User: How does this 80-residue minibinder sit on its target, 2-amino-4-hydroxy-6-hydroxymethyldihydropteridine pyrophosphokinase from Anaerobiospirillum?

Starting design: SEEDKQAARTAMIALMAAIAAAQDGDISEEDVYDFIRRNKPLMEKAPKVFREMDPDDPDGAYIYKKYYKKFMKYVEKVLQ

Target: MQVIIALGANLGQPQETLRAAASDIAALNGISVLAASSLYCTTPVGYAAQDDFINAVMAVASSLEPLELLKQLTALEQKYKRVRTIKNGPRTLDLDVITCGDILSADPVLTLPHPRAQERAFVLVPLAEIAPDLIFPDTKRSVQSLVAGLSAEDIAGVRLLNAKLLAPADVAPTLS

Reply: The binder's first helix supplies most of the interface. Its Gln6 and Thr10 hydrogen-bond to the target strand spanning Val158 to Leu160, while its Ala17, Ala18 and Ala21 lie against the target helix around Gln144 to Ala148. The binder's second helix adds Phe35 and Arg38 beside target Ala148. These structures are computed, so every effect on binding is a prediction rather than a measurement.

User: Is the Ala7→Leu/Ile27→Gln variant a better binder than the start?

Reply: No, it is predicted to be poorer. Originally, binder Ala7 grazes target Arg159 and binder Ile27 grazes target Ala148. The variant cannot be placed reliably, so contacts don't explain the loss. The start remains the incumbent, the design on which the next edits are made.

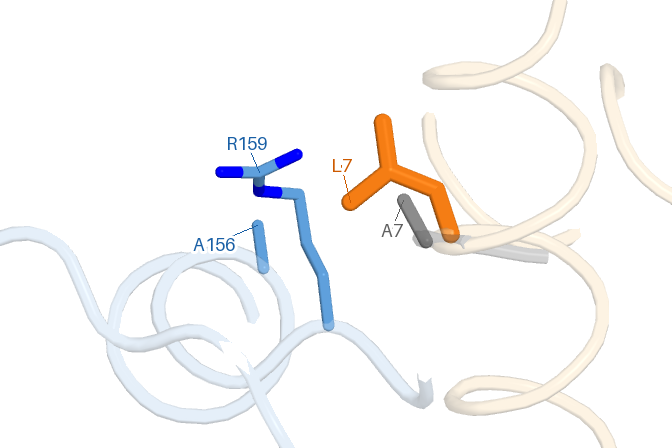
Ala7→Leu near target Ala156 and Arg159, with the old side chain gray, the new one orange and target residues blue. The close-ups each come from a single predicted structure, whose polar contacts are dashed; the description keeps to bonds found in a majority of the models.

User: Rank Ala7→Asp/Ala21→Ser against the incumbent: which binds more strongly?

Reply: The incumbent, by a wide predicted margin. Binder Ala21 rests against target Gln144 and Ser145, and the variant has no dependable pose. Aspartate and serine both favor helices less than alanine does, which might outweigh any attraction between binder Asp7 and target Arg159.

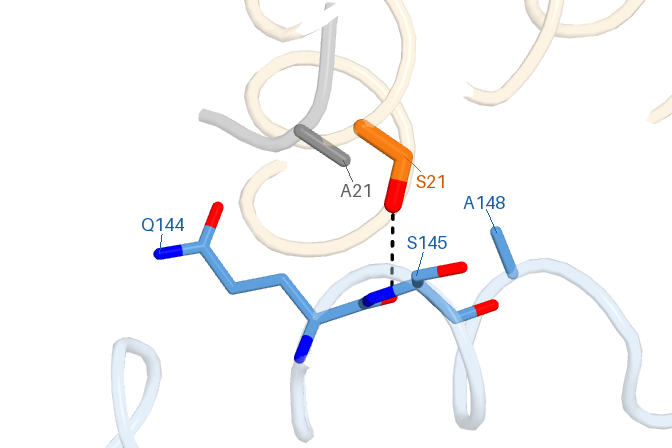
Ala21→Ser beside target Gln144, Ser145 and Ala148.

User: Should I worry about what Ala7→Arg/Gly60→Pro does to binding?

Reply: No, it is expected to enhance binding greatly. Binder Arg7 hydrogen-bonds to the backbone of target Ala156 and lies along target Arg159, despite their like charges. Binder Pro60 meets target Leu160, where glycine made no lasting contact, and may also stiffen its loop. Either edit could drive the gain, and both carry forward.

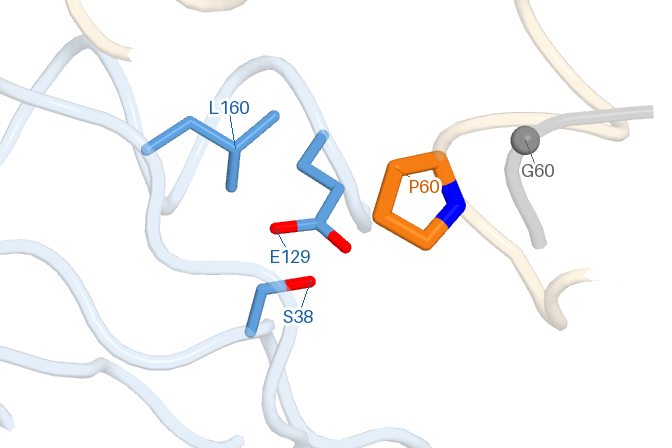
Gly60→Pro near target Ser38, Glu129 and Leu160, with the old binder laid onto the new pose.

User: Would Asp26→Trp be a gain or a loss?

Reply: A large predicted loss. Tryptophan keeps the hydrogen bond to target Ser142 and spreads over target Ile135, Lys140, Gln144 and Ser145. The added contact doesn't explain the result, though this mostly polar patch may prefer a carboxylate to a bulky ring.

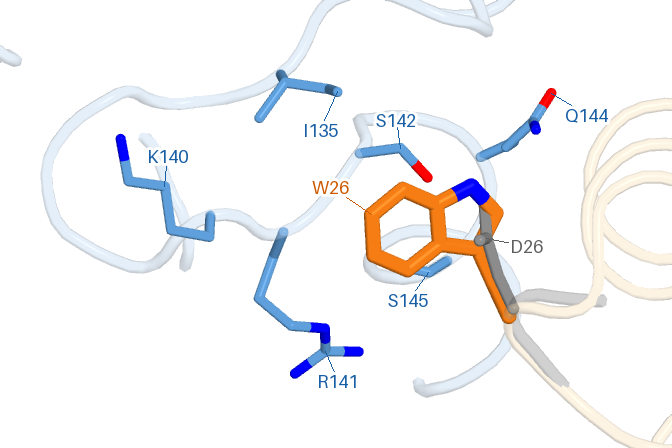
Asp26→Trp among target Ile135, Lys140, Ser142, Gln144 and Ser145.

User: What's the binding outcome of Phe35→Gln?

Reply: A predicted reduction. Binder Phe35 covers target Ala148 and Ile155, whereas glutamine only brushes Ala148, probably leaving that hydrophobic patch poorly covered. Contacts shift along the first helix too, and binder Asp26 loses its bond to target Ser142.

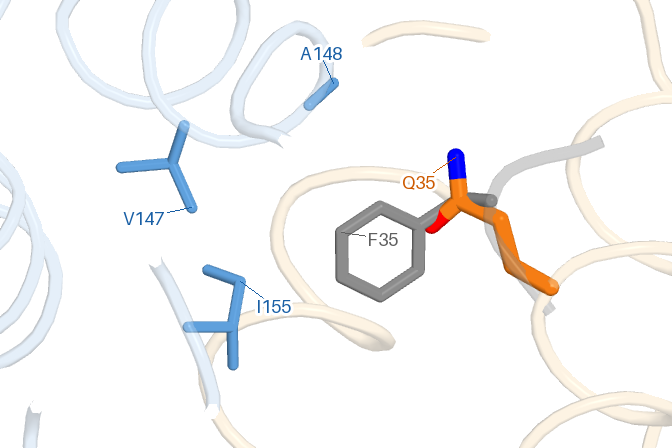
Phe35→Gln beside target Val147, Ala148 and Ile155.

User: Does Asp26→Glu make a better binder than the incumbent?

Reply: Yes, it is modelled as the better binder. Glutamate keeps the charge and the hydrogen bond to target Ser142, and its extra methylene apparently lets it bond to target Gln144 as well. Glu26 joins Arg7 and Pro60 in the incumbent.

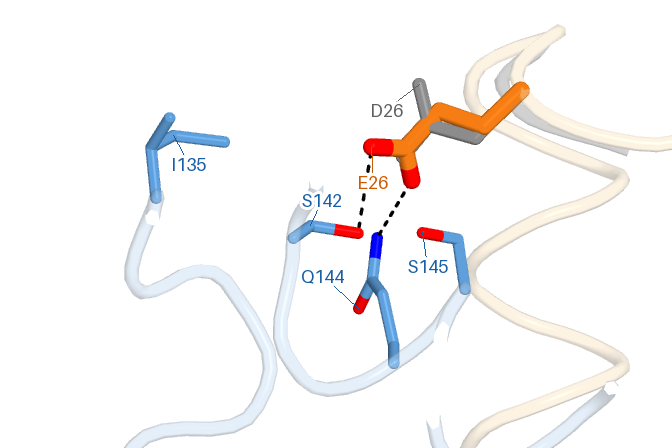
Asp26→Glu with target Ile135, Ser142, Gln144 and Ser145.

User: Which binds more strongly, Glu3→Tyr/Thr10→Tyr or the incumbent?

Reply: The incumbent is predicted to be far stronger. Its Glu3 leans on target Arg159, while its Thr10 nestles against target Val125 and Val158 and bonds to the backbone of Val158 and Leu160. No trustworthy pose emerges for the variant. Tyrosine may be too large for threonine's niche, but the edits aren't separated.

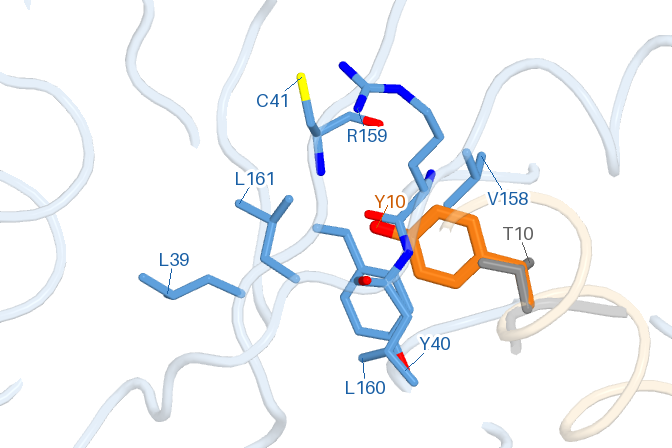
Thr10→Tyr near target Tyr40, Val158 and Leu160, with the variant laid onto the earlier design's pose.

User: Is Arg38→Ile/Asp57→Asn anything to worry about?

Reply: Yes, binding is predicted to worsen sharply. Binder Arg38 donates hydrogen bonds to the backbone of target Ala148 and Leu150, which isoleucine's side chain cannot do. Binder Asp57 bonds to target Asn162; whether asparagine preserves that is unknown, because the variant's placement is uncertain.

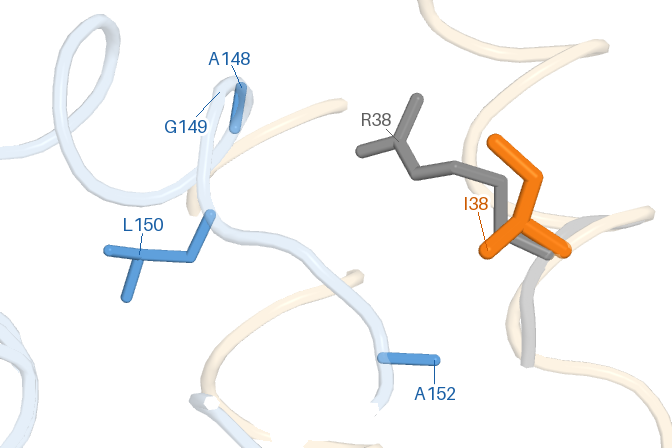
Arg38→Ile beside target Ala148, Gly149, Leu150 and Ala152.

User: Is Ile27→Val/Arg38→Leu a gain or a loss?

Reply: A large computed loss, with no reliable pose. Binder Ile27 only skims target Ser145 and Ala148, so suspicion falls on position 38, where leucine also lacks arginine's means of bonding to the target backbone.

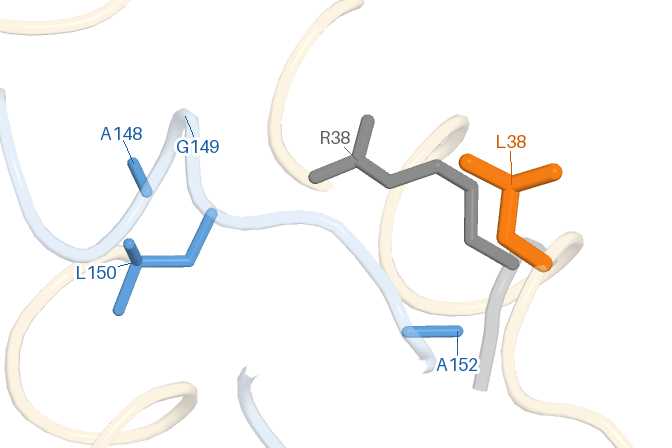
Arg38→Leu near target Ala148, Leu150 and Ala152, with the variant overlaid on the earlier design's pose.

User: What's the outcome of Ile27→Val alone?

Reply: No meaningful shift is predicted. Valine settles against target Ser145 without evident benefit, so the incumbent keeps Ile27. This strengthens the inference that replacing binder Arg38 causes the previous variant's loss.

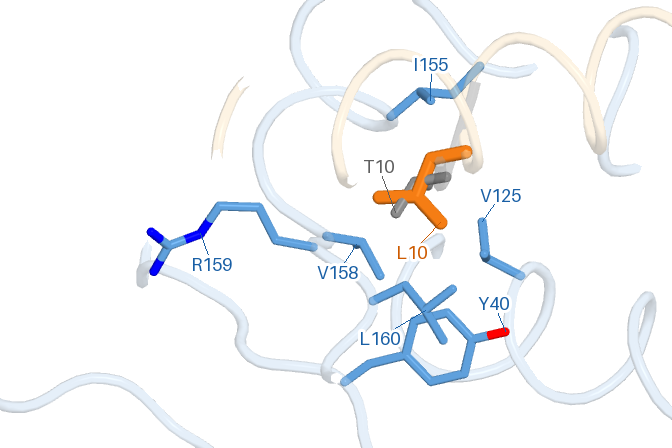
Thr10→Leu among target Tyr40, Val125, Ile155, Val158 and Leu160.

User: Is Ala17→Gln/Pro60→Met a better binder?

Reply: No, it is predicted to be far poorer. Binder Gln17 keeps alanine's contacts with target Gln144 and Val147 and adds Ala128. Binder Met60 merely grazes target Leu160, where proline meets Ser38, Leu160 and Lys164. Binder Gln6 also loses its backbone bond to target Leu160, and binder Asp24 nears the like-charged target Asp133. Crowding, a looser loop or both may be responsible.

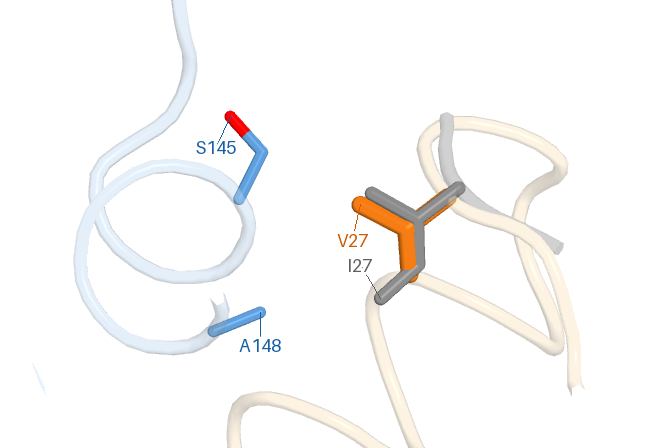
Ile27→Val beside target Ser145 and Ala148.



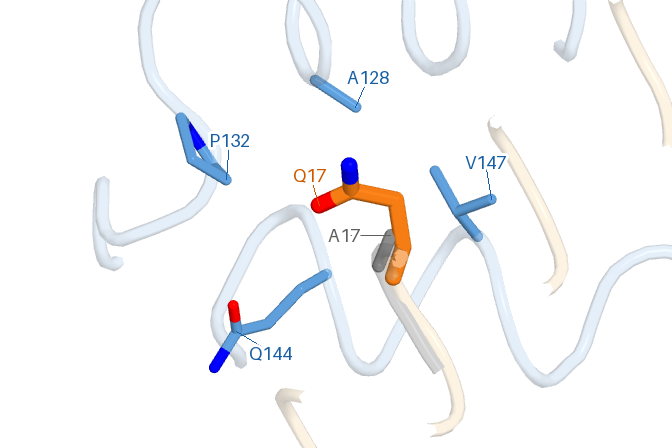
Ala17→Gln among target Ala128, Pro132, Gln144 and Val147.

User: How does Thr10→Leu/Leu42→Val rank against the incumbent?

Reply: The incumbent is expected to bind far more strongly, and the variant has no convincing pose. Binder Leu42 hardly reaches target Ile155, so position 10 is the likelier cause: leucine adds bulk and removes a hydroxyl beside the target backbone.

User: Should Thr10→Arg/Asp57→Lys concern me?

Reply: Yes, predicted binding falls steeply, and the pose is unresolved. Arginine probably cannot fit where binder Thr10 meets the target strand, and lysine reverses the charge of a residue that bonds to target Asn162. Either could contribute.

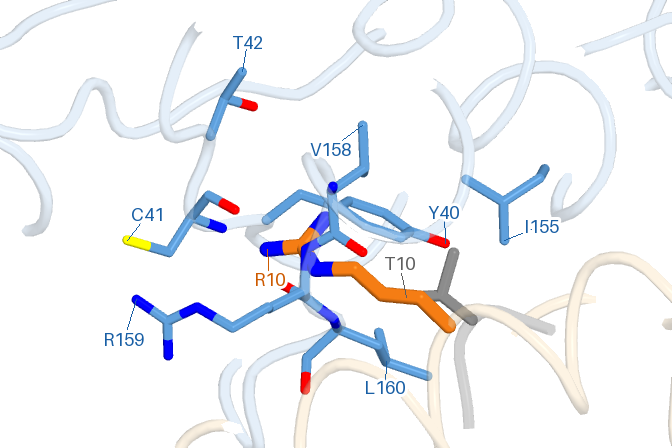
Thr10→Arg near target Tyr40, Val158 and Leu160, with the variant overlaid on the earlier design's pose.

User: Would Phe35→Tyr/Asp59→Asn be a gain or a loss?

Reply: A predicted loss. Binder Asn59 bonds to target Ser38 and touches Lys164, where aspartate makes only glancing contacts. However, binder Tyr35 loses phenylalanine's contact with target Ile155, binder Arg38 releases target Leu150, and binder Pro60 leaves target Leu160. As with glutamine, added polarity at position 35 may suit the hydrophobic patch poorly.

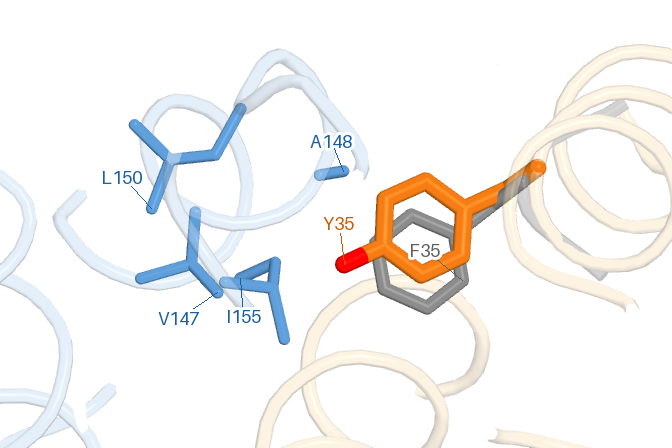
Phe35→Tyr beside target Val147, Ala148, Leu150 and Ile155.

User: What does Glu3→Asp/Arg7→Pro do to binding?

Reply: It reduces predicted binding. The shorter binder Asp3 no longer holds target Arg159, and binder Pro7 touches Arg159 but lacks arginine's bond to target Ala156. Binder Gln6 also loses its hydrogen bonds to the target strand, perhaps because proline distorts the helix.

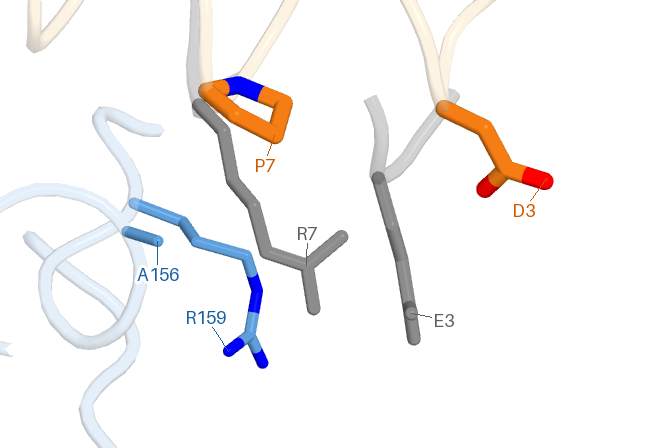
Glu3→Asp/Arg7→Pro near target Ala156 and Arg159.

User: Is Arg9→Gly/Pro47→Ala a better binder than the incumbent?

Reply: Yes, it is predicted to be better, and both edits carry forward. The contacts offer little explanation: binder Gly9 gives up most of arginine's contact with target Leu160, and position 47 has no stable target contact either way. Binder Pro60 does gain contact with target Leu161 and Asn162. Removing arginine may let that loop settle, or alanine may steady the second helix.

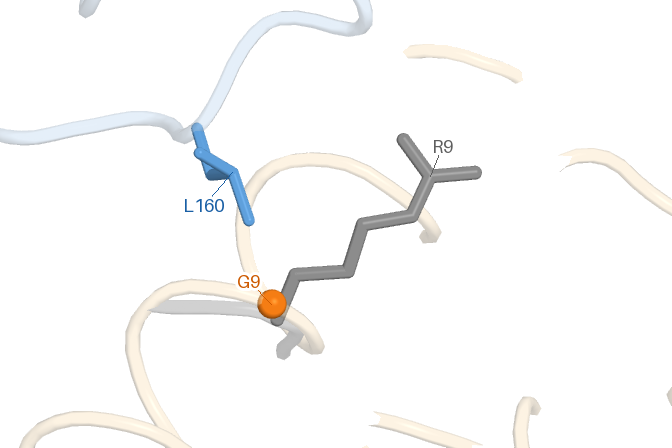
Arg9→Gly beside target Leu160.

User: Rank Arg7→Pro/Glu26→Phe against this incumbent.

Reply: The incumbent has much stronger predicted binding, and the variant cannot be positioned with confidence. Proline cannot reproduce arginine's bond to target Ala156, and a phenyl ring cannot replace glutamate's bonds to target Ser142 and Gln144, so both edits plausibly hurt.

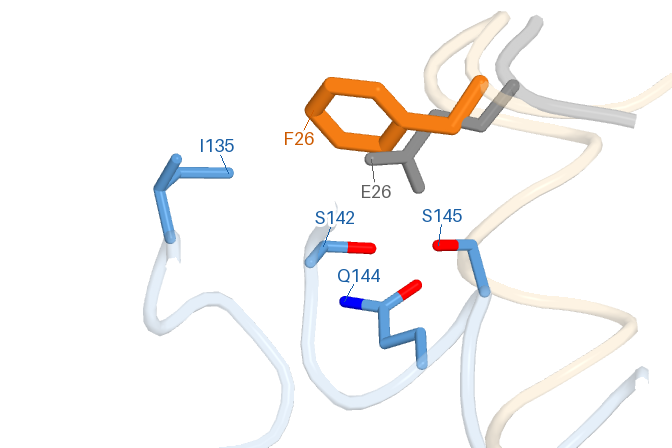
Glu26→Phe with target Ile135, Ser142, Gln144 and Ser145.

User: Should I worry about Ala21→Val?

Reply: Yes, binding is predicted to worsen greatly. Valine still touches target Gln144 and Ser145, but binder Glu26 loses both hydrogen bonds and binder Ala18 leaves target Ala148. The branched side chain probably wedges this end of the interface open, and extra packing by binder Thr10 and Ile13 doesn't compensate.

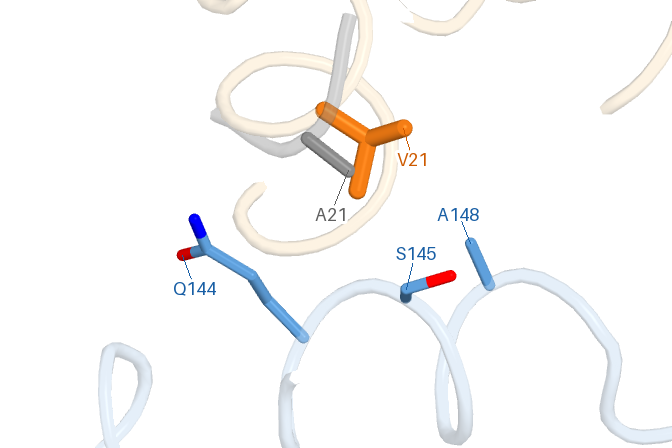
Ala21→Val against target Gln144, Ser145 and Ala148.

User: Which design is best overall?

Reply: The one carrying Ala7→Arg/Arg9→Gly/Asp26→Glu/Pro47→Ala/Gly60→Pro, which is predicted to bind far better than the start and has a confidently modelled interface.

Final design: SEEDKQRAGTAMIALMAAIAAAQDGEISEEDVYDFIRRNKPLMEKAAKVFREMDPDDPDPAYIYKKYYKKFMKYVEKVLQ

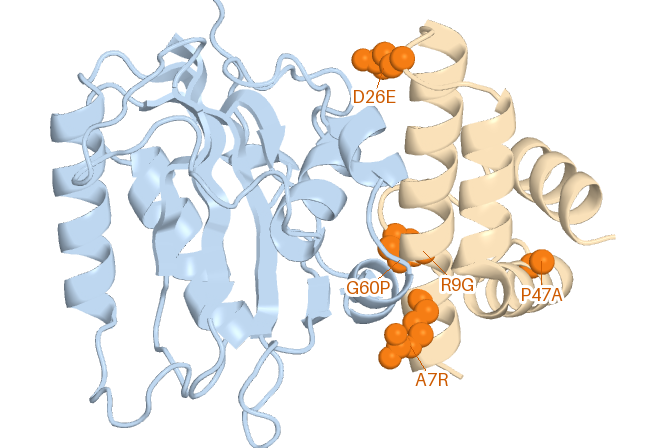
The whole final complex, with the target pale blue, the binder pale orange and side chains that differ from the start as orange spheres.

User: What does this target want from a binder?

Reply: The predictions favor hydrogen bonds to the target's exposed backbone: from binder Gln6 and Thr10 to the strand at Val158 to Leu160, from binder Arg7 to target Ala156, and from binder Arg38 to target Ala148 and Leu150. They also favor phenylalanine at binder position 35 over target Ala148 and Ile155, glutamate at 26 reaching target Ser142 and Gln144, and a small alanine at 21 and probably 17. Binder Pro60 against target Leu160 looks useful, although the evidence for positions 7, 10, 17, 38 and 60 comes from paired edits, and Gln6 is never varied.

In the binder, they argue against bulk at 10, 17 and 21, aromatic rings at 26, polar groups at 35, aliphatic replacements at 38 and proline at 7. Extra contact alone is a poor guide, especially when it displaces a neighbor's hydrogen bonds.